Scientist: The target is a KTSC domain-containing protein from Methanomicrobiales: MHVKEIINGHIYDTRTSILIGEREERGSFMYKTGNGEFFIYHASPLANRHPSWINPISKSVAIRRHFRYSHNQMAFEQAFCE

The starting nanobody, numbered sequentially along its chain, is: QVQLAETGGGLVQPGGARTLSCAASESIFRNYDMGWYRQAPGKPRELVAEIDIYGRLYYGDSLKGRFTISRDNAANTVNLQMNNLAPEDTALYYCNADLLTPYEIADYWGQGTQVTVSS

Here is the predicted structure of the unmutated complex.
Amino acid sequence: MHVKEIINGHIYDTRTSILIGEREERGSFMYKTGNGEFFIYHASPLANRHPSWINPISKSVAIRRHFRYSHNQMAFEQAFCE
Amino acid sequence: QVQLAETGGGLVQPGGARTLSCAASESIFRNYDMGWYRQAPGKPRELVAEIDIYGRLYYGDSLKGRFTISRDNAANTVNLQMNNLAPEDTALYYCNADLLTPYEIADYWGQGTQVTVSS
């Protein structure tokens, strides 16, 4: 799944970002960019009237929400330690 | 600001049943994914059940078939029916309201209610 958005001058691209984890069967994915920034990608189902979107999030928000993204999950130390 | 109040915890015999209830402000049942999580001592917090704003139901992998989540829009509550309880179900159970939209990210947690399954 390939999505690229530019939000406030920052690039959020699922093709070049590392998957941190996903919420099983919900179409919700957490990514880490090459610059160490985090975002959540929401894939809208075809029958859903809302479009897909990206939420840029801080590292602290990403850490707090990591446990929710338990499918294909990168371990905490690998995801958030440098 | 969302406030969540859990009720229904306590001591339960193995094989028993219990219903947990979470009372929430009227406005969140239309805008928030509502769910139950639990944490046993020495273990990470894990999903028990969740109902999203579209009414889709999600359950933790080992919990399917024993636990049922439901929403009562008139009472503005989210309920967890737990059946066939075992000692491994002993945990602090938390209600959660999760808002993740293009415009806002927020989440709210109750204080938790203890469920203890005695041997």

Colleague: Every structure and outcome here is computed, so claims about binding reflect modelled interface quality, untested by experiment.

Scientist: The first step is L100G. In the binder's CDR3, Leu100 rests against the target's Ile40 and His42. What happens?

Colleague: The design ranks far lower, and no reliable binding pose emerges. Glycine removes the side chain and loosens the backbone, which probably costs the loop an anchor. The starting design remains our template.

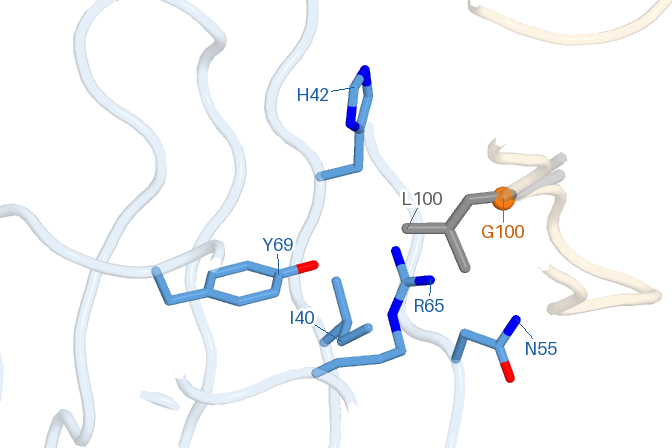
L100G beside the target's Ile40 and His42, with the old side chain gray, the new one orange and target residues blue. These views use one predicted model apiece and draw its polar contacts as dashes; the description keeps to bonds found in a majority of the models.

Scientist: And L100E, at the same spot by the target's Ile40 and His42?

Colleague: That is predicted to stabilize the complex, and it becomes the template. Glu100 forms salt bridges with the target's Arg23 and Arg65, hydrogen-bonds to its Tyr69 and still lies against its Ile40. The likely advantage is that glutamate's carbon stem preserves some packing while its tip reaches positive charges that leucine cannot pair with.

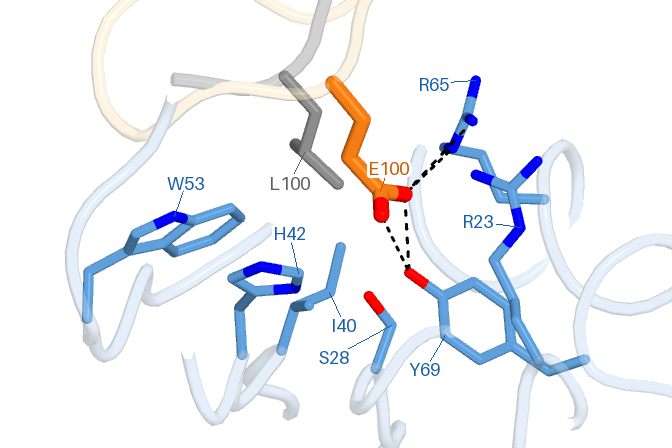
L100E among the target's Arg23, Ile40, Arg65 and Tyr69.

Scientist: In CDR2, the binder's Glu50 makes salt bridges with the target's Arg23 and Arg26. What does E50Q do?

Colleague: The modelled interface deteriorates, so the template stands. Gln50 manages only a hydrogen bond to the target's Arg26. Similar in shape but neutral, it seems to surrender the charge pairing without offering enough in exchange.

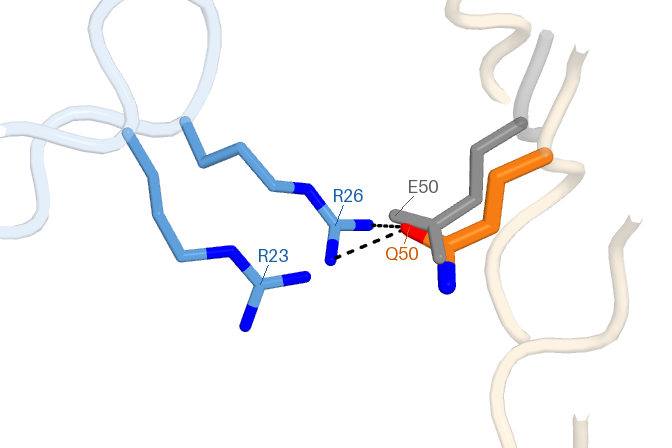
E50Q with the target's Arg23 and Arg26.

Scientist: How about Y58R? The binder's Tyr58, also in CDR2, lies against the target's Glu25 and Arg26.

Colleague: It is a poorer predicted binder, and we leave it. Arg58 gains a salt bridge to the target's Glu25 but loses touch with its Arg26. Perhaps the ring suits this surface better than a flexible cation does, with target arginines so near.

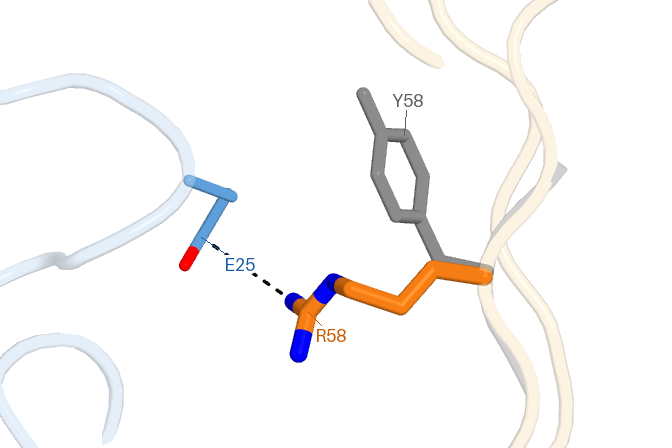
Y58R by the target's Glu25, with the old binder superimposed on the new pose.

Scientist: The binder's Ile53, in CDR2, touches the target's Arg49. What comes of I53L?

Colleague: The ranking hardly moves, and the template keeps isoleucine. Leu53 has no consistent partner on the target, which suggests that the original contact contributes little.

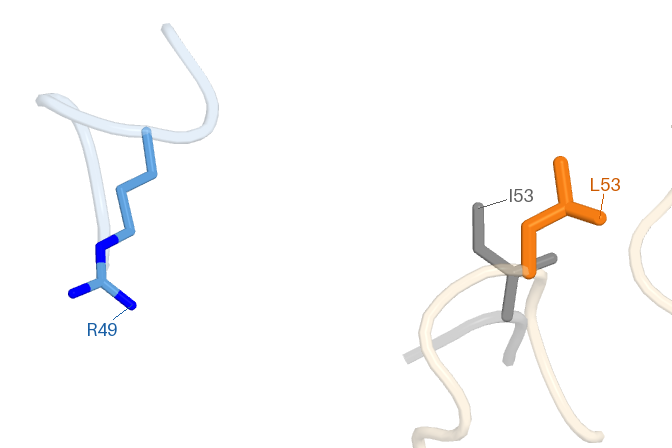
I53L near the target's Arg49.

Scientist: Back in CDR3, the binder's Ile105 leans on the target's helical Arg65. What about I105D?

Colleague: That change is predicted to destabilize the complex and is dropped. Asp105 does form a salt bridge with the target's Arg65 and a hydrogen bond with its Asn55. However, the binder's Asp98 loses its own bridge to that arginine, and the binder's Glu100 leaves the target's Ile40. The new acid may simply compete for a partner already engaged.

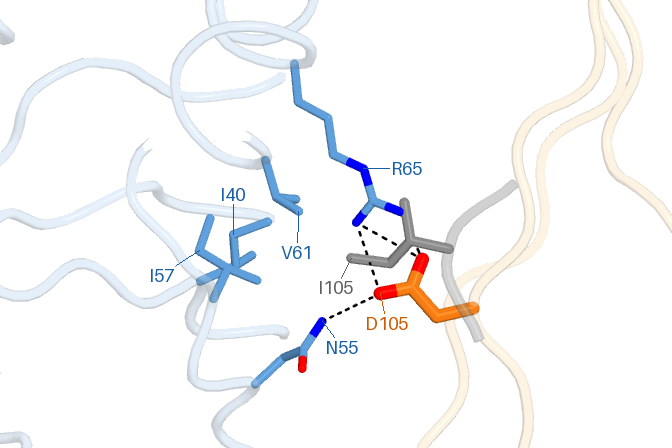
I105D with the target's Asn55, Val61 and Arg65.

Scientist: That Asp98 in the binder's CDR3 pairs with the target's Arg23, Arg65 and Arg68. How does D98W fare?

Colleague: It ranks lower, so aspartate stays. Trp98 lies against the target's Arg65 and Arg68, but the salt bridges from this position vanish, as does the one from the binder's Glu100 to the target's Arg23. A ring apparently cannot replace a compact negative charge amid these arginines.

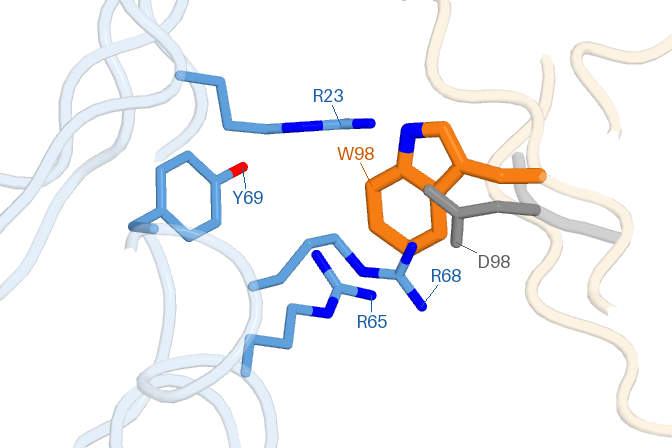
D98W among the target's Arg23, Arg65, Arg68 and Tyr69.

Scientist: Next is P102V, where the binder's CDR3 proline sits against the target's Trp53.

Colleague: Predicted binding is much the same, and the template is unaltered. Val102 meets the same tryptophan, so either small nonpolar residue seems able to supply that contact.

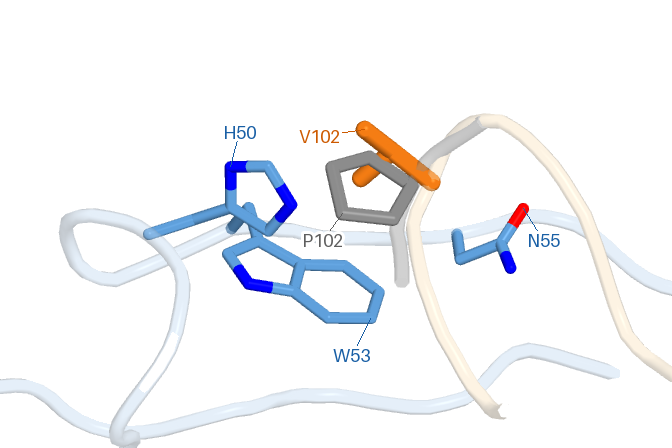
P102V beside the target's His50, Trp53 and Asn55.

Scientist: And L99I? The binder's Leu99, in CDR3, only grazes the target's Arg49.

Colleague: The modelled interface neither improves nor deteriorates appreciably, so leucine remains. Ile99 brushes the target's Arg65 instead. With so little contact either way, the side chain's branching probably matters little.

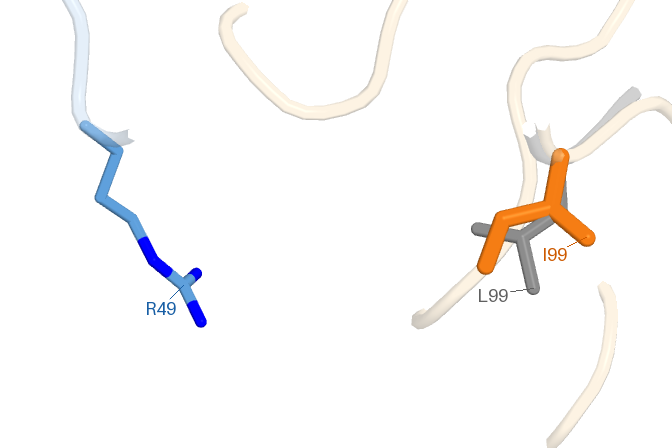
L99I near the target's Arg49.

Scientist: The binder's Asn96, at the base of CDR3, hydrogen-bonds to the target's Arg68. What follows from N96D?

Colleague: It ranks about level with the template and isn't adopted. Asp96 makes a salt bridge to that arginine, while the binder's Tyr37 loses its hydrogen bond to it. The target's Arg68 already pairs with the binder's Asp98 and Asp107, so another acid may add little.

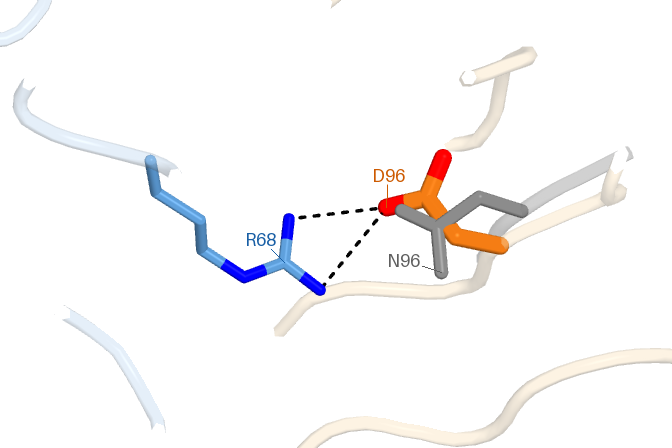
N96D with the target's Arg68.

Scientist: What about D98Y, replacing the binder aspartate that bridges the target's Arg23, Arg65 and Arg68?

Colleague: The design is a far poorer predicted binder and is discarded. No dependable pose is found, so there are no new contacts to read. Losing the charge is the likely cause, though the contacts don't explain why tyrosine fares worse than tryptophan.

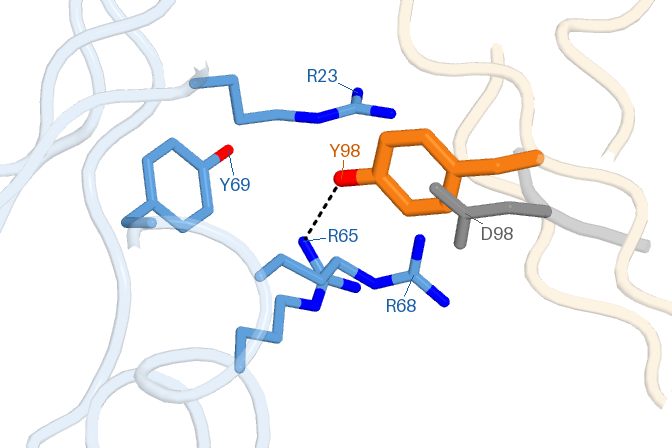
D98Y among the target's Arg23, Arg65, Arg68 and Tyr69.

Scientist: Now take P102R, again at the binder proline that touches the target's Trp53.

Colleague: The modelled interface improves, and this change joins L100E in the template. Arg102 keeps the contact with the target's Trp53, reaches its Glu5 for a salt bridge and makes a backbone hydrogen bond with its Asn55. Since valine's packing alone brings no gain, these added polar contacts are the plausible source.

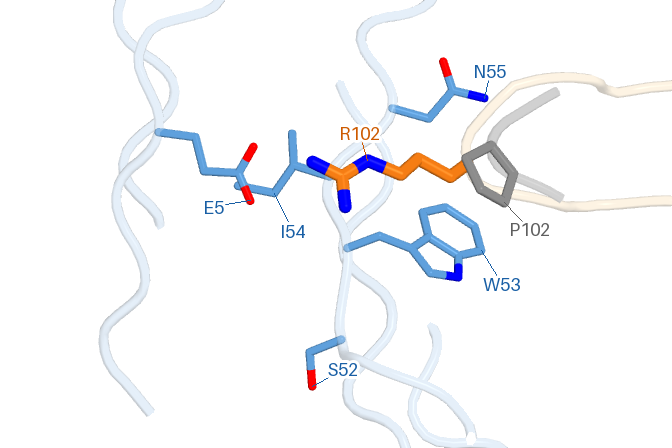
P102R with the target's Glu5, Trp53 and Asn55.

Scientist: The binder's Glu100 engages the target's Arg23, Arg65, Tyr69 and Ile40. What is the effect of E100M?

Colleague: It is predicted to destabilize the complex, so glutamate stays. Met100 fits against the target's Ile40, His42 and Arg65 but cannot form salt bridges. The binder's Arg102 also loses its links to the target's Glu5 and Asn55, suggesting that the acid helps position the neighboring loop.

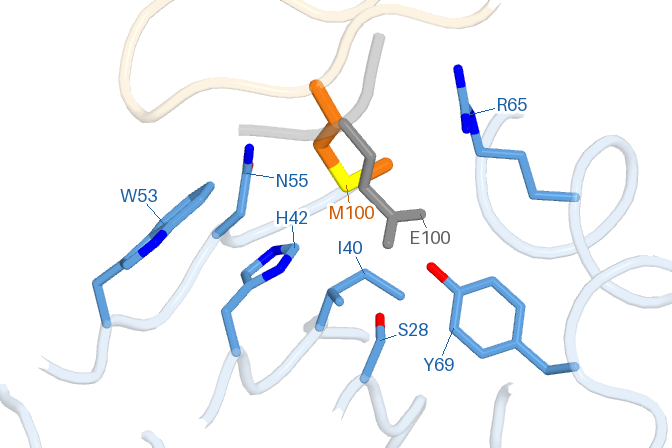
E100M with the target's Ile40, His42, Arg65 and Tyr69.

Scientist: In CDR2, the binder's Tyr59 has only a glancing contact with the target's Glu24. What does Y59F do?

Colleague: The ranking is essentially unchanged, and so is the template. Phe59 is just as marginal, so the hydroxyl appears unimportant to this interface.

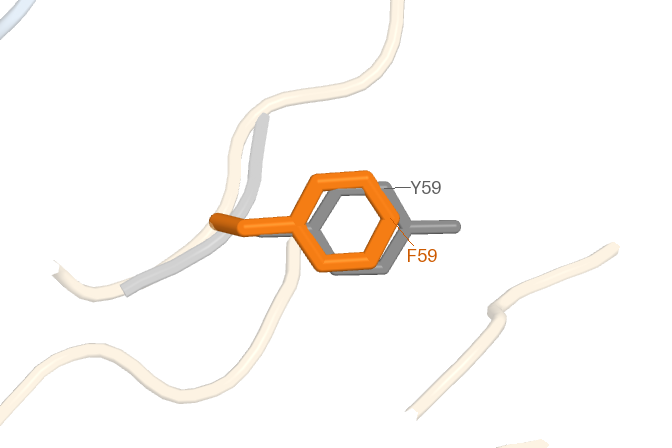
Y59F, with no target residue near enough to be drawn.

Scientist: And N96Y, at the binder asparagine that hydrogen-bonds to the target's Arg68?

Colleague: That one ranks lower and is set aside. Tyr96 presses against the arginine without the hydrogen bond, and the binder's Asp107 switches its salt bridge from the target's Arg68 to its Arg64. The ring probably disturbs a polar network that accommodates the smaller asparagine or aspartate.

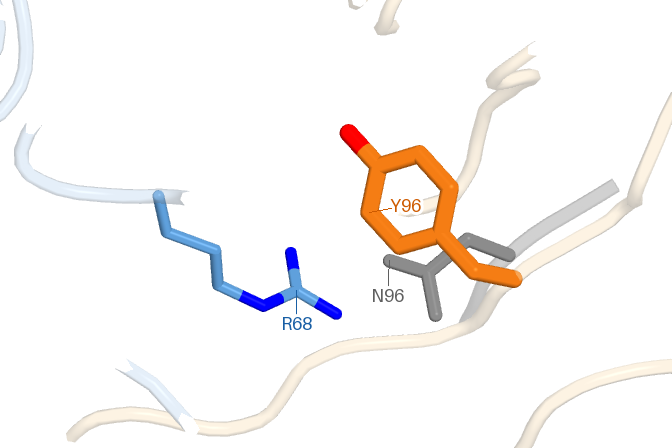
N96Y with the target's Arg68.

Scientist: What of E100Y, in place of the binder glutamate that meets the target's Arg23, Arg65, Tyr69 and Ile40?

Colleague: The modelled interface deteriorates sharply, and the template holds. Tyr100 settles against the target's His42 and Trp53, giving up glutamate's partners. Unlike leucine or methionine, it doesn't even keep the target's Ile40, so its bulky ring may be the wrong shape as well as uncharged.

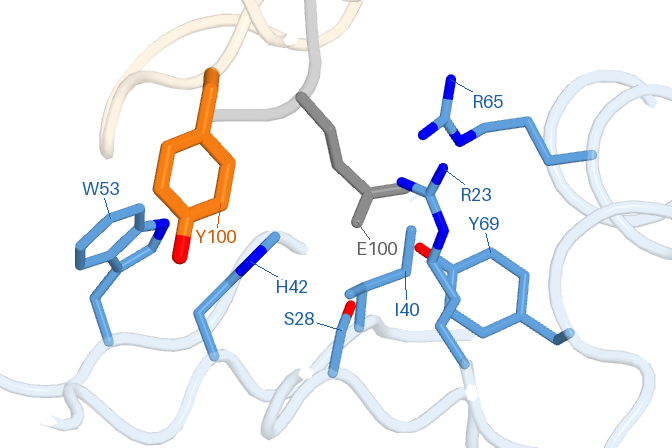
E100Y with the target's Arg23, Ile40, His42, Trp53 and Arg65.

Scientist: Then Y59W, where the binder's tyrosine just skims the target's Glu24?

Colleague: Predicted binding stays about even, and tyrosine is retained. Trp59 still scarcely reaches that glutamate. The position seems too peripheral for ring size to matter.

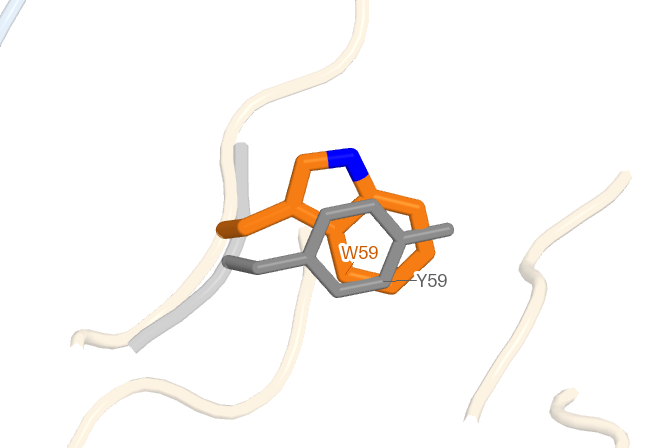
Y59W, with no target residue within drawing range.

Scientist: How does E50W turn out? It replaces the binder's CDR2 glutamate, paired with the target's Arg23 and Arg26.

Colleague: It is a better predicted binder and enters the template. The old salt bridges from this position go, but Trp50 lies against the target's Glu25. The binder's framework Leu47 now touches that residue too, and the binder's Tyr58 trades the target's Arg26 for packing and a hydrogen bond with its Glu24. Glutamine only subtracts the charge, whereas tryptophan's broad ring seems to compensate with a closer fit to this target loop.

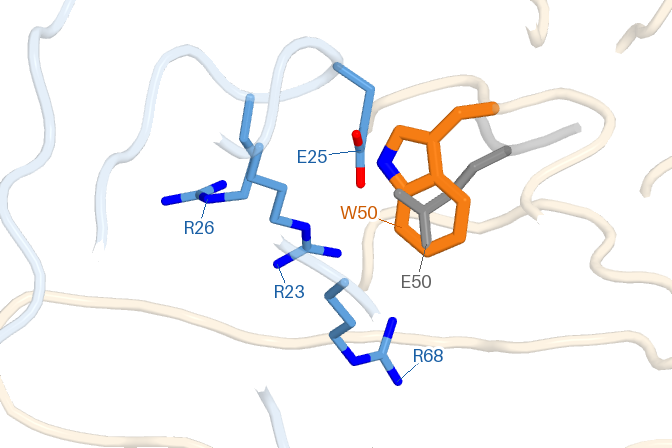
E50W with the target's Arg23, Glu25, Arg26 and Arg68.

Scientist: And D98T, at the binder aspartate linked to the target's Arg23, Arg65 and Arg68?

Colleague: It ranks far lower, yields no trustworthy pose and is not kept. Threonine is close to aspartate in size, so bulk alone is unlikely to explain the losses at this position. The missing negative charge is what every replacement shares.

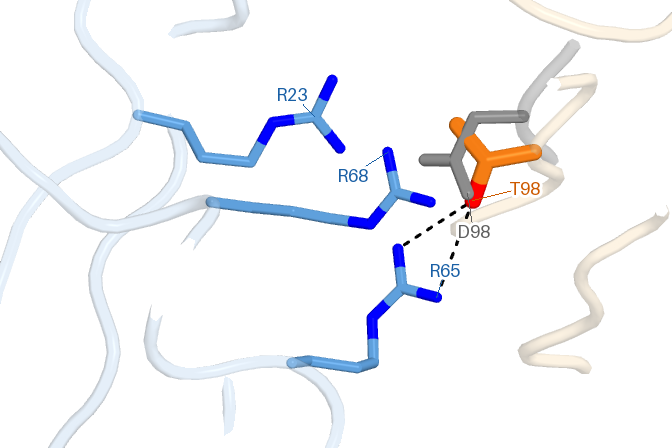
D98T with the target's Arg23, Arg65 and Arg68.

Scientist: Which design comes out best overall?

Colleague: The template carrying E50W/L100E/P102R, which ranks far above the start and has a confidently modelled interface. Its sequence is: QVQLAETGGGLVQPGGARTLSCAASESIFRNYDMGWYRQAPGKPRELVAWIDIYGRLYYGDSLKGRFTISRDNAANTVNLQMNNLAPEDTALYYCNADLETRYEIADYWGQGTQVTVSS

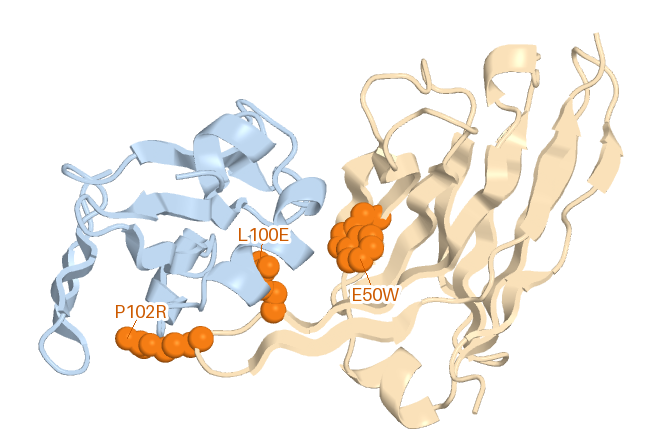
The final complex, with the target pale blue, the binder pale orange and side chains that differ from the start as orange spheres.

Scientist: So what does this target want from a binder?

Colleague: The predictions favor well-placed acids facing its arginines. The binder's Asp98 pairs with the target's Arg23, Arg65 and Arg68. The binder's Glu100 also reaches the target's Arg23 and Arg65, plus its Arg26 in the final model, while packing against its Ile40. At binder position 102, a long positive side chain is favored, spanning the target's Trp53 and Glu5.

Around that center, the models prefer aromatic rings at binder positions 50 and 58 against the target's Glu24 and Glu25, a small polar residue at 96 and isoleucine over aspartate at 105. The binder's framework Tyr37, Arg45 and Trp109 cover the target's Phe67, though no step tests them. Binder positions 53, 59 and 99 appear indifferent to conservative changes.

The predictions argue against removing the charge at 98 or 100, against bulky rings at 96, 98 or 100, and against glycine at 100. They also caution against adding salt bridges for their own sake: those introduced at 58, 96 and 105 each come with other contacts lost, and none improves predicted binding.